# Nanobody contacts on a helical face of a CarD-like protein

A lone histidine lay among the largely nonpolar helical residues of the binding site on the target, a CarD-like/TRCF RNAP-interacting domain-containing protein from Bacillota. The binder was a 117-residue nanobody. All structures were computed, and effects on binding were inferred from the modelled interfaces rather than measured.

Target sequence: MLAVGQTVVYGTQGVCTVKEISMLKLGKTKGEYYVLSPIDDPGSTVYVPTASEKLANKLRPVLTGSEANALIDEAANEPLEWIASDNERKSVCDDIVKNGSRKQLMQLVGMLYRRREALKDQKKHFHNVDAQYLKTAERMLHGELAYALGIAAADVAEYIRRRMAGCDT

Starting nanobody: QVQLAESGGGLVQPGGSLRLSCSASGGFMGRGVRGWYRQAPGKQRELVASITTRISGKTNYADSVKGRFTISRDNVEKRVYLEMNNLKPEDTAVYYCNAPSLYEEYWGQGTQVTVSS

Folding the sequences together gives this model.
């Protein structure tokens, strides 16, 4: 399955490194665990039972730089339209963050970015709930893109803007 | 900032034709979708046609304009066009060029199209 030193994506934890594979006693049963360290929070530790197919299925390979660029271009051609209903939008955001593909996650970040900018131009308030979903989705997406592209997470938004303008054609 | 400019609107008789053009400031032809929307008095803005900016450009049309309108792009002139044929009075509206990119969305100021005898 996974090897020590391997880099993976684990759910909402984002990009992690496998630090070790150990027999641990958590609660009453002893079992084998992957011990993961998120690259954006190296002091944090995440434990994933190797025997749990449900939890192990949240592990994904990290995108290559080429795959990251293709994803950006593909998502730009299929923008997610603003969802006017607050309840429907919250449900869609929640599902994409928890269960969505990388394309869906990028489409969600795009929708929220465009909405935030539109409201800023009108001098209107961006909903706190939407801002929280944007923060979560942005961390997950930009964390992986930064790793795949070899750039800082803080630079990902500008990288995408430049790519959309055709600067890196 | 990217600015979009429309041209080619005007007054035309029913059955006539117009060609709308949209350009972006600095001659830039970015990635993403390009589109034409329209808004008639008292109605909401509606999508008329869209095209992706990749080489094999995928198009989409509102049902009300299929077969009469054609969206296209010219990568040399860095423009997006809307060819409007067999125009009807119900096509009367302000037509807007639109360019959503992944994190940004741009709109033109609009050009009036009036179809009247």
């Amino acid at each position: 399955m996974l090897a020590v030193g391997q880099t993976v994506v684990y759910g909402t934890q984002g990009v992690c490194t496998v630090k070790e594979i150990s027999m641990l006693k958590l609660g009453k049963t002893k079992g084998e665990y992957y011990v993961l360290s998120p690259i954006d929070d190296p002091g944090s530790t995440v434990y994933v039972p190797t025997a749990s197919e449900k939890l192990a299925n949240k592990l994904r390979p990290v995108l290559t730089g080429s795959e990251a660029n293709a994803l950006i271009d593909e998502a730009a051609n299929e923008p997610l339209e603003w969802i006017a209903s607050d309840n429907e939008r919250k449900s869609v955001c929640d599902d994409i963050v928890k269960n969505g593909s990388r394309k869906q996650l990028m489409q969600l970040v795009g929708m929220l970015y465009r909405r935030r900018e539109a409201l800023k131009d009108q001098k209107k308030h961006f909903h706190n709930v939407d801002a929280q979903y944007l923060k979560t989705a942005e961390r997950m997406l930009h964390g992986e893109l930064a790793y795949a592209l070899g750039i800082a997470a803080a630079d990902v938004a500008e990288y995408i803007r430049r790519r959309m303008a055709g600067c890196d054609t | 900032q990217v600015q979009l400019a429309e041209s080619g609107g005007g007054l035309v008789q029913p059955g006539g034709s117009l060609r709308l053009s949209c350009s972006a400031s600095g001659g830039f032809m970015g990635r993403g979708v390009r589109g034409w929307y329209r808004q008639a008095p008292g109605k909401q803005r509606e999508l008329v046609a869209s095209i992706t900016t990749r080489i094999s450009g995928k198009t989409n049309y509102a049902d009300s304009v299929k077969g009469r309108f054609t969206i296209s792009r010219d990568n040399v002139e860095k423009r997006v066009y809307l060819e409007m044929n067999n125009l009807k009075p119900e096509d009367t509206a302000v037509y807007y060029c639109n360019a959503p990119s992944l994190y940004e969305e741009y709109w033109g100021q609009g050009t009036q199209v009036t179809v009247s005898s």

Numbering is sequential along each chain, without an antibody scheme. Each design was compared with the parent sequence, the best found up to that point. Replaced residues were always the binder's, and the partners named for them were the target's.

## CDR3 and the flanking loops

The first design changed CDR3 proline 100, which had no consistent target contact, to lysine. Predicted affinity increased greatly. Lys100 lay against Pro79 and Arg114 and formed a salt bridge with Glu81, suggesting that a long, positive side chain could reach an acid that proline could not. This design became the parent sequence.

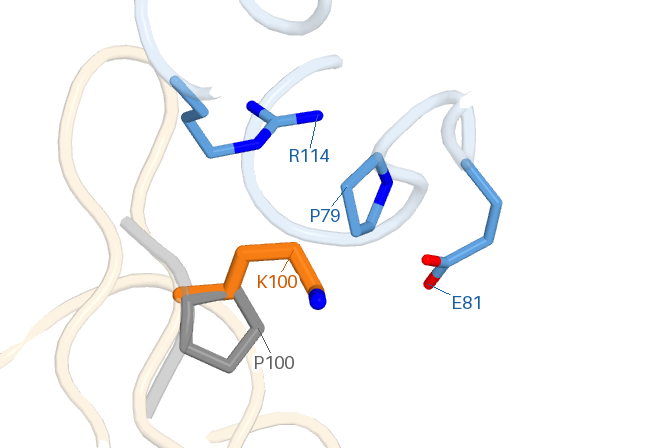
Proline 100 to lysine near Pro79, Glu81 and Arg114, with the old side chain gray, the new one orange and target residues blue. Throughout, dashed lines are the polar contacts of just the one model drawn; a bond that most other predictions lack is treated as absent in the text.

Next came phenylalanine 28 to tyrosine and glycine 30 to threonine in CDR1, with tyrosine 103 to leucine in CDR3. Phe28 had grazed Ala165, and Gly30 had shared a backbone hydrogen bond with Met164. Tyr103 had filled a pocket lined by Val109, Gly110, Tyr113, His142, Ala157 and Ile160, hydrogen bonding to the histidine. Predicted affinity decreased. Thr30 added packing on Ala165 and Gly166, but Leu103 reached only part of the pocket, a possible cause.

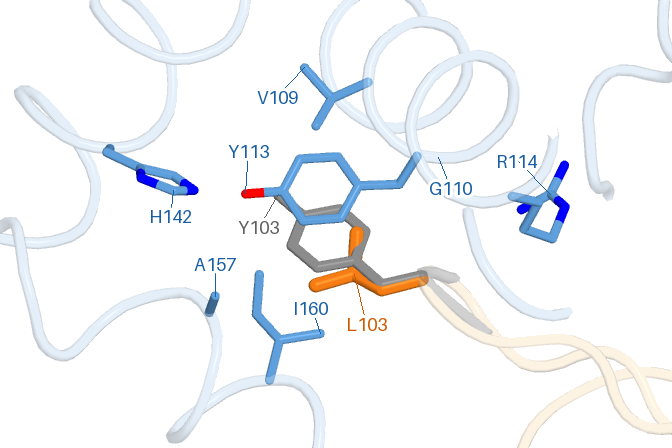
Tyrosine 103 to leucine among Val109, Tyr113, His142 and Ile160.

Another design combined methionine 29 to leucine, valine 33 to threonine and serine 101 to glycine. Met29 had brushed Met164 and Ala165, Val33 had rested on Asn77 and Pro79, and Ser101 had touched Met164 while bonding to Arg114 through its backbone. The result was a decrease in predicted affinity. Packing on Asn77 and Met164 disappeared at positions 33 and 101, which new salt bridges to the target's Asp168 apparently did not offset.

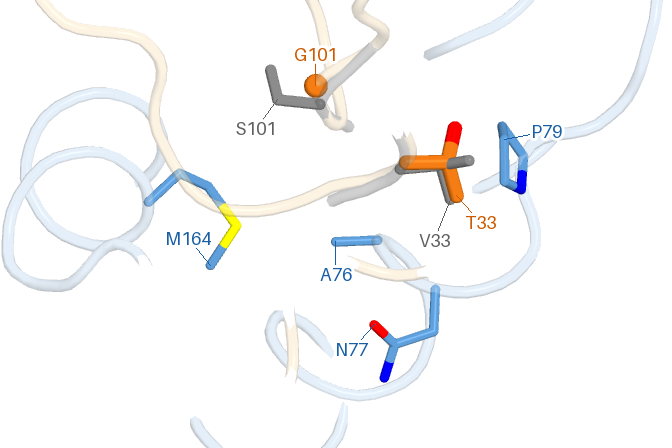
Valine 33 to threonine and serine 101 to glycine near Asn77, Pro79 and Met164.

Glycine 30 to phenylalanine, beside Met164, was tested with CDR2 threonine 52 to glycine, beside Asn77, and leucine 102 to methionine. Leu102 had contacted Ala75, Ala76, Met106, Ile160 and Met164. Predicted affinity fell. Position 30 lost its backbone bond, and Met102 took over Val109 and Gly110, perhaps crowding the binder's Tyr103, which stopped packing on them and on His142.

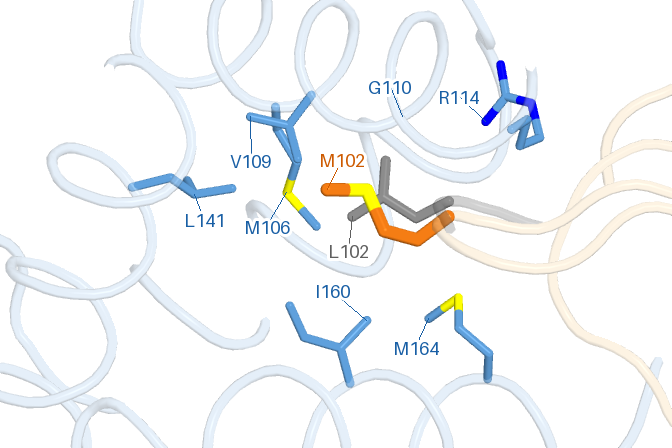
Leucine 102 to methionine near Met106, Val109, Gly110 and Ile160.

Tyrosine 103 to leucine was then made alone, in the pocket containing His142. Predicted affinity decreased. Leucine retained Tyr113, Ala157 and Ile160 but lost Val109, Gly110 and the histidine, probably because it was too short and had no hydroxyl.

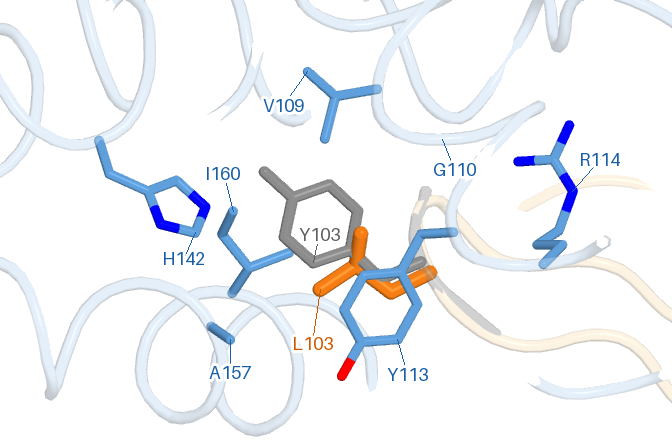
Tyrosine 103 to leucine beside Gly110, Tyr113, His142 and Ala157.

## The charged rim and the pocket

Arginine 31 to histidine, lysine 100 to histidine and glutamate 104 to glutamine were introduced together. Arg31 had paired with Asp73 and hydrogen bonded to the Arg163 backbone, Lys100 had paired with Glu81, and Glu104 had lain against Arg161. A large decrease in predicted affinity followed. His31 hydrogen bonded to Asp73, but the salt bridges to Asp73 and Glu81 were gone, as expected for shorter, mostly neutral side chains. The individual effects could not be separated.

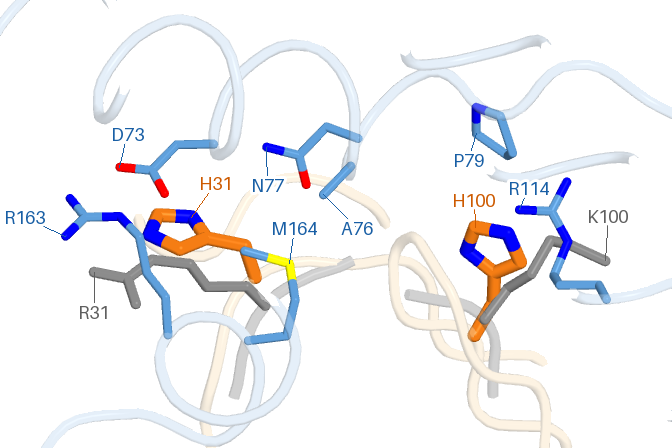
Arginine 31 and lysine 100 to histidine near Asp73, Pro79, Arg114 and Arg163.

The next design carried threonine 52 to leucine, isoleucine 55 to arginine and tyrosine 103 to serine. Thr52 had touched Asn77, Ile55 had made no lasting contact, and Tyr103 had occupied the pocket. Predicted affinity decreased sharply, and the binder could not be placed reliably. An emptied pocket was plausible, although the CDR2 replacements may have contributed.

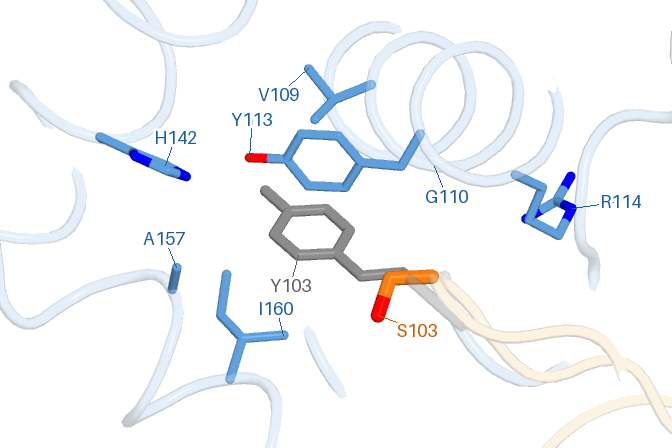
Tyrosine 103 to serine with Val109, Tyr113, His142 and Ile160.

Valine 33 to threonine was examined alone, where valine had covered Asn77 and Pro79. Predicted affinity went down. Threonine only skimmed those residues, and the binder's Arg31 lost its Asp73 salt bridge and its backbone bond to Met164, suggesting that CDR1 had shifted in this sequence context.

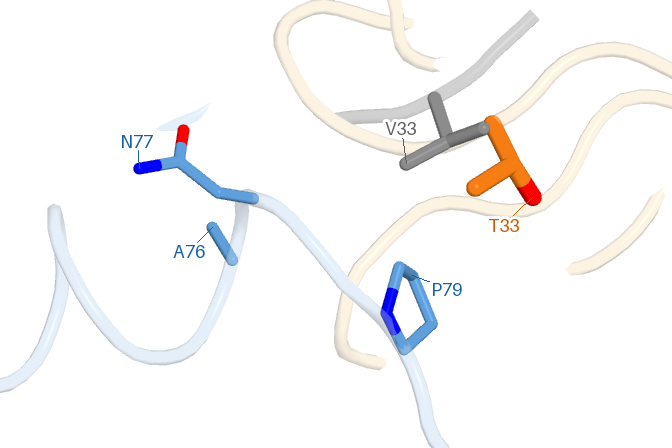
Valine 33 to threonine beside Ala76, Asn77 and Pro79.

Leucine 102 to proline altered the residue on the nonpolar patch around Ala76 and Ile160. Predicted affinity was essentially unchanged, and the parent sequence stayed. Proline lost Ala75 but kept the other packing and the backbone hydrogen bond to Arg114, so a compact nonpolar residue appeared sufficient.

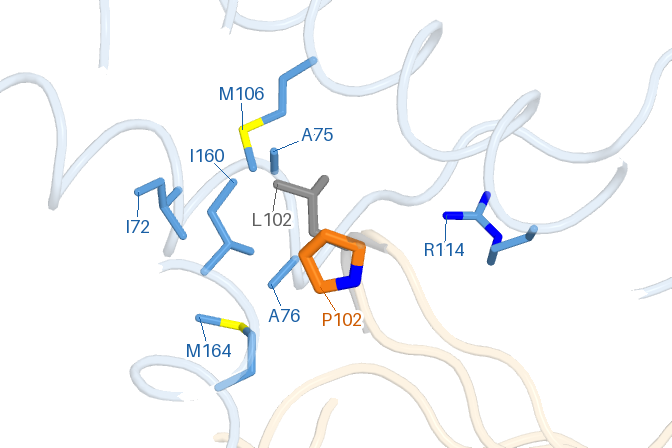
Leucine 102 to proline near Ala76, Met106, Arg114 and Ile160.

Arginine 54 to serine, at the fringe of Asn77, accompanied lysine 100 to threonine and tyrosine 103 to arginine, which replaced the partners of Glu81 and His142. Predicted affinity dropped steeply, with no dependable binding orientation. Removing a salt bridge and putting charge into a mostly nonpolar pocket were both likely costs.

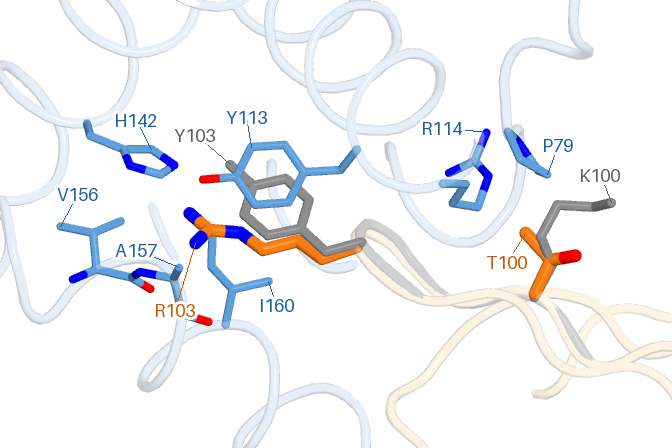
Tyrosine 103 to arginine and lysine 100 to threonine, overlaid on the parent's pose near Pro79, Tyr113 and His142.

## The surfaces around target Asn77 and Met164

One design joined valine 33 to threonine, threonine 52 to alanine and serine 101 to glycine. The old residues at 33 and 52 had packed against Asn77, and Ser101 had contacted Arg114 and Met164. Predicted affinity increased, and all three replacements entered the parent sequence. Thr33 held Asn77 and Pro79, Ala52 held Asn77, and Gly101 made little contact. Elsewhere, the binder's Met29 settled on Met164 and its Lys58 formed a salt bridge with Glu78. Since Thr33 alone had been unfavorable, the gain probably depended on the combination, perhaps through a closer fit of CDR2.

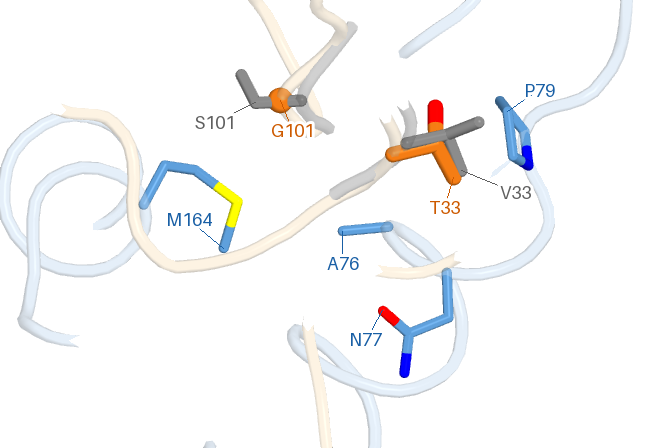
Valine 33 to threonine and serine 101 to glycine beside Ala76, Asn77, Pro79 and Met164.

Glycine 30, arginine 54 and glycine 101 were then each changed to serine. Gly30 had bonded to the Met164 backbone, Arg54 had grazed Asn77, Asp168 and Thr169, and Gly101 had lain loosely by Arg114 and Met164. Predicted affinity held about level, so none was kept. Ser30 preserved the backbone bond and added hydrogen bonds to Met164 and Gly166. Ser101 packed on Met164 while the binder's Met29 left it, so gains and losses may have cancelled.

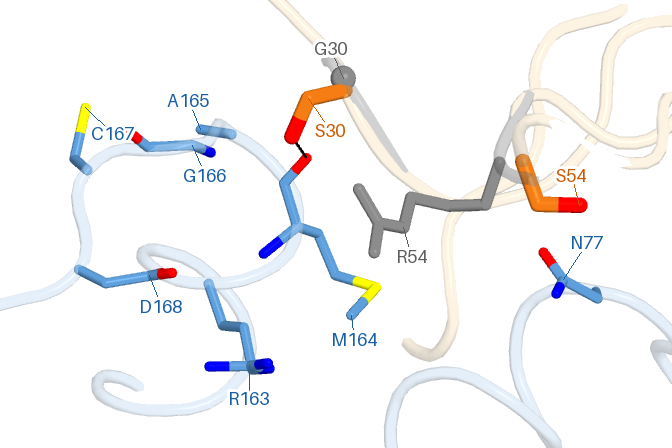
Glycine 30 and arginine 54 to serine near Asn77, Met164, Gly166 and Asp168.

Glycine 30 to tyrosine and glycine 101 to serine, both next to Met164, were combined with alanine 52 to serine, next to Asn77. Predicted affinity decreased greatly. Tyr30 lay across Arg161, Met164 and Ala165 without the backbone bond, the binder's Arg31 stopped packing on Arg163, and Ser52 hardly reached Asn77. As with phenylalanine earlier, a ring at position 30 may have displaced CDR1.

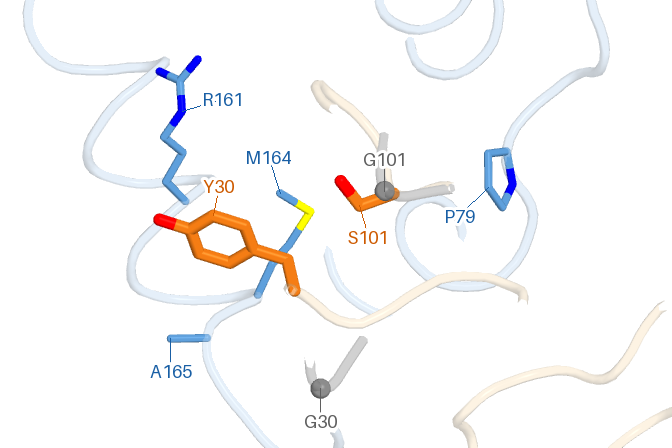
Glycine 30 to tyrosine and glycine 101 to serine near Arg161, Met164 and Ala165, with the old binder overlaid on the new pose.

The following design contained glycine 32 to proline, alanine 52 to tyrosine and threonine 53 to glycine. Gly32 had brushed Ala76 and Asn77, Ala52 had packed on Asn77, and Thr53 had lacked a regular partner. The decrease in predicted affinity was large. Tyr52 spread over Asn77, Glu78 and Pro79, but binder residues 30 and 31 lost their backbone bonds to Met164. Either proline's rigidity or tyrosine's bulk could have moved the loop.

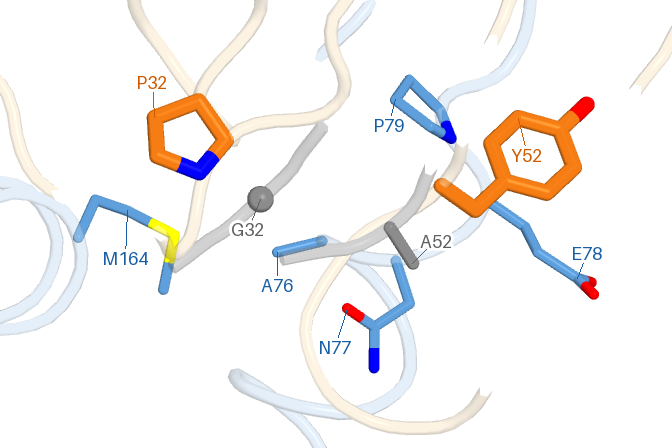
Alanine 52 to tyrosine and glycine 32 to proline beside Ala76, Asn77, Glu78 and Pro79.

## The tip of CDR3

Glutamate 104 to arginine reversed a charge in light contact with Arg114, Arg161 and Met164. Predicted affinity fell substantially. Arg104 formed salt bridges with Glu117 and Asp121, but CDR1 lost hydrogen bonds to Arg163 and Met164. The new charge probably turned away from the target's arginines and pulled the binder out of position.

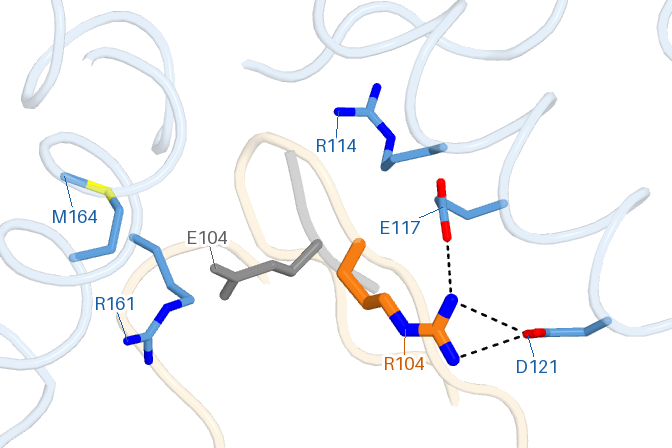
Glutamate 104 to arginine near Arg114, Glu117, Asp121 and Arg161.

Tyrosine 103 to phenylalanine removed only the hydroxyl from the residue bonded to His142. Predicted affinity decreased. The ring kept Gly110, Tyr113 and Ile160 but lost Val109, His142 and Ala157, suggesting that the hydroxyl both supplied a bond and seated the ring.

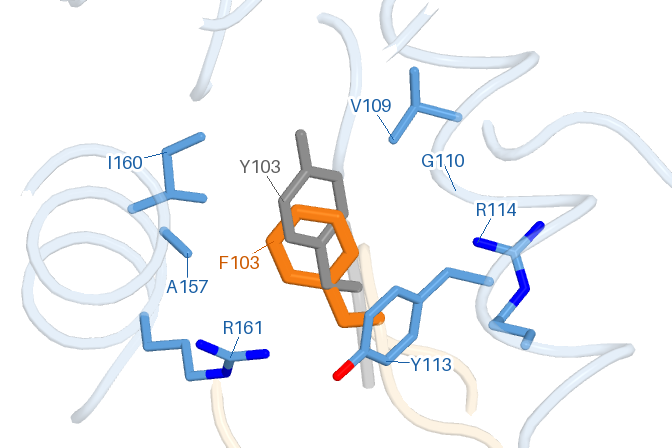
Tyrosine 103 to phenylalanine among Val109, Gly110, Tyr113 and Ile160.

Leucine 102 to valine shortened the side chain resting on Ala75, Ala76 and Ile160. Predicted affinity scarcely changed, and leucine was retained. Valine exchanged Ala75 for Met106 and Met164 and kept the backbone bond to Arg114, consistent with a patch that accepted several compact nonpolar shapes.

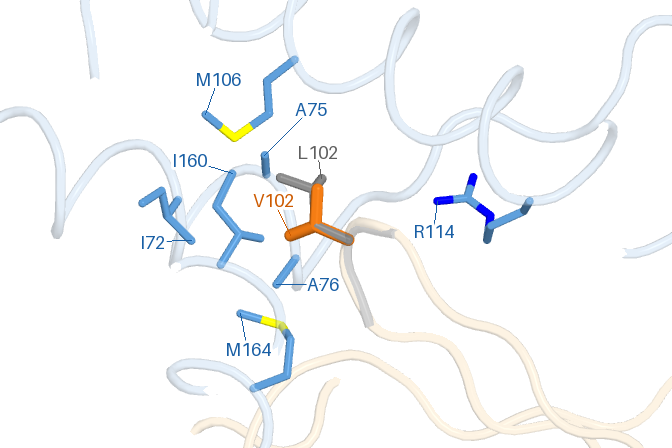
Leucine 102 to valine near Ala76, Met106, Ile160 and Met164.

Methionine 29 to alanine and glycine 30 to asparagine, both contacting Met164, were made with tyrosine 103 to alanine in the pocket. Predicted affinity decreased markedly. Ala29 still touched Met164, but binder residues 30 and 31 lost their backbone bonds to it, and Ala103 reached only Tyr113. Both the vacant pocket and the loosened CDR1 probably contributed.

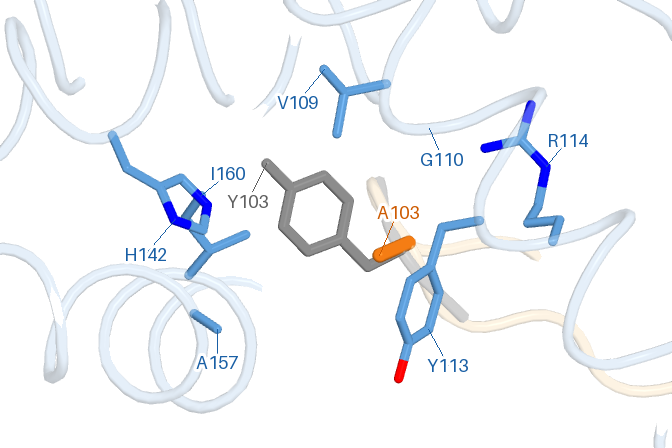
Tyrosine 103 to alanine with Val109, Tyr113, His142 and Ile160.

## The complete interface

The best design carried proline 100 to lysine, valine 33 to threonine, threonine 52 to alanine and serine 101 to glycine. Its interface was modelled with confidence, and its predicted affinity was far above that of the starting nanobody.

Final nanobody: QVQLAESGGGLVQPGGSLRLSCSASGGFMGRGTRGWYRQAPGKQRELVASIATRISGKTNYADSVKGRFTISRDNVEKRVYLEMNNLKPEDTAVYYCNAKGLYEEYWGQGTQVTVSS

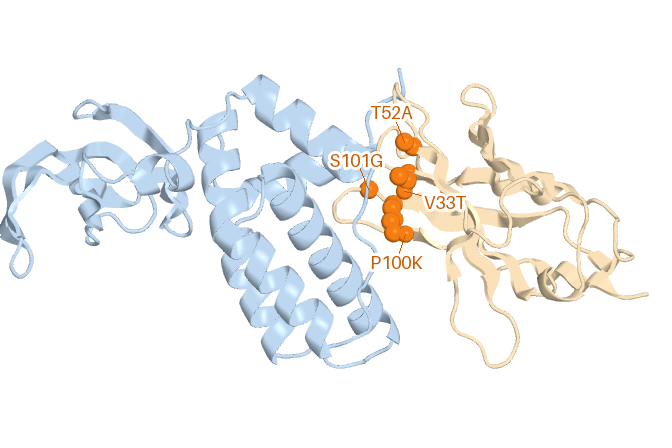
The final complex, with the target pale blue, the binder pale orange and side chains differing from the start as orange spheres.

The predictions favored tyrosine at binder position 103, filling the pocket and bonding to the target's His142, with leucine, valine or proline beside it at 102. They favored long, positive side chains facing target acids: Lys100 at Glu81 and, less directly tested, Arg31 at Asp73 and Lys58 at Glu78. Glycine or serine at 30 preserved the backbone pairing of CDR1 with Met164, and small residues at 33 and 52 suited the surface around Asn77 when changed together with 101.

The models disfavored every substitute tried for Tyr103, arginine at 104 and, in combined replacements, bulky residues at 30 or 52. New contacts generally did not raise predicted affinity when they came at the expense of the pocket or the CDR1 backbone bonds.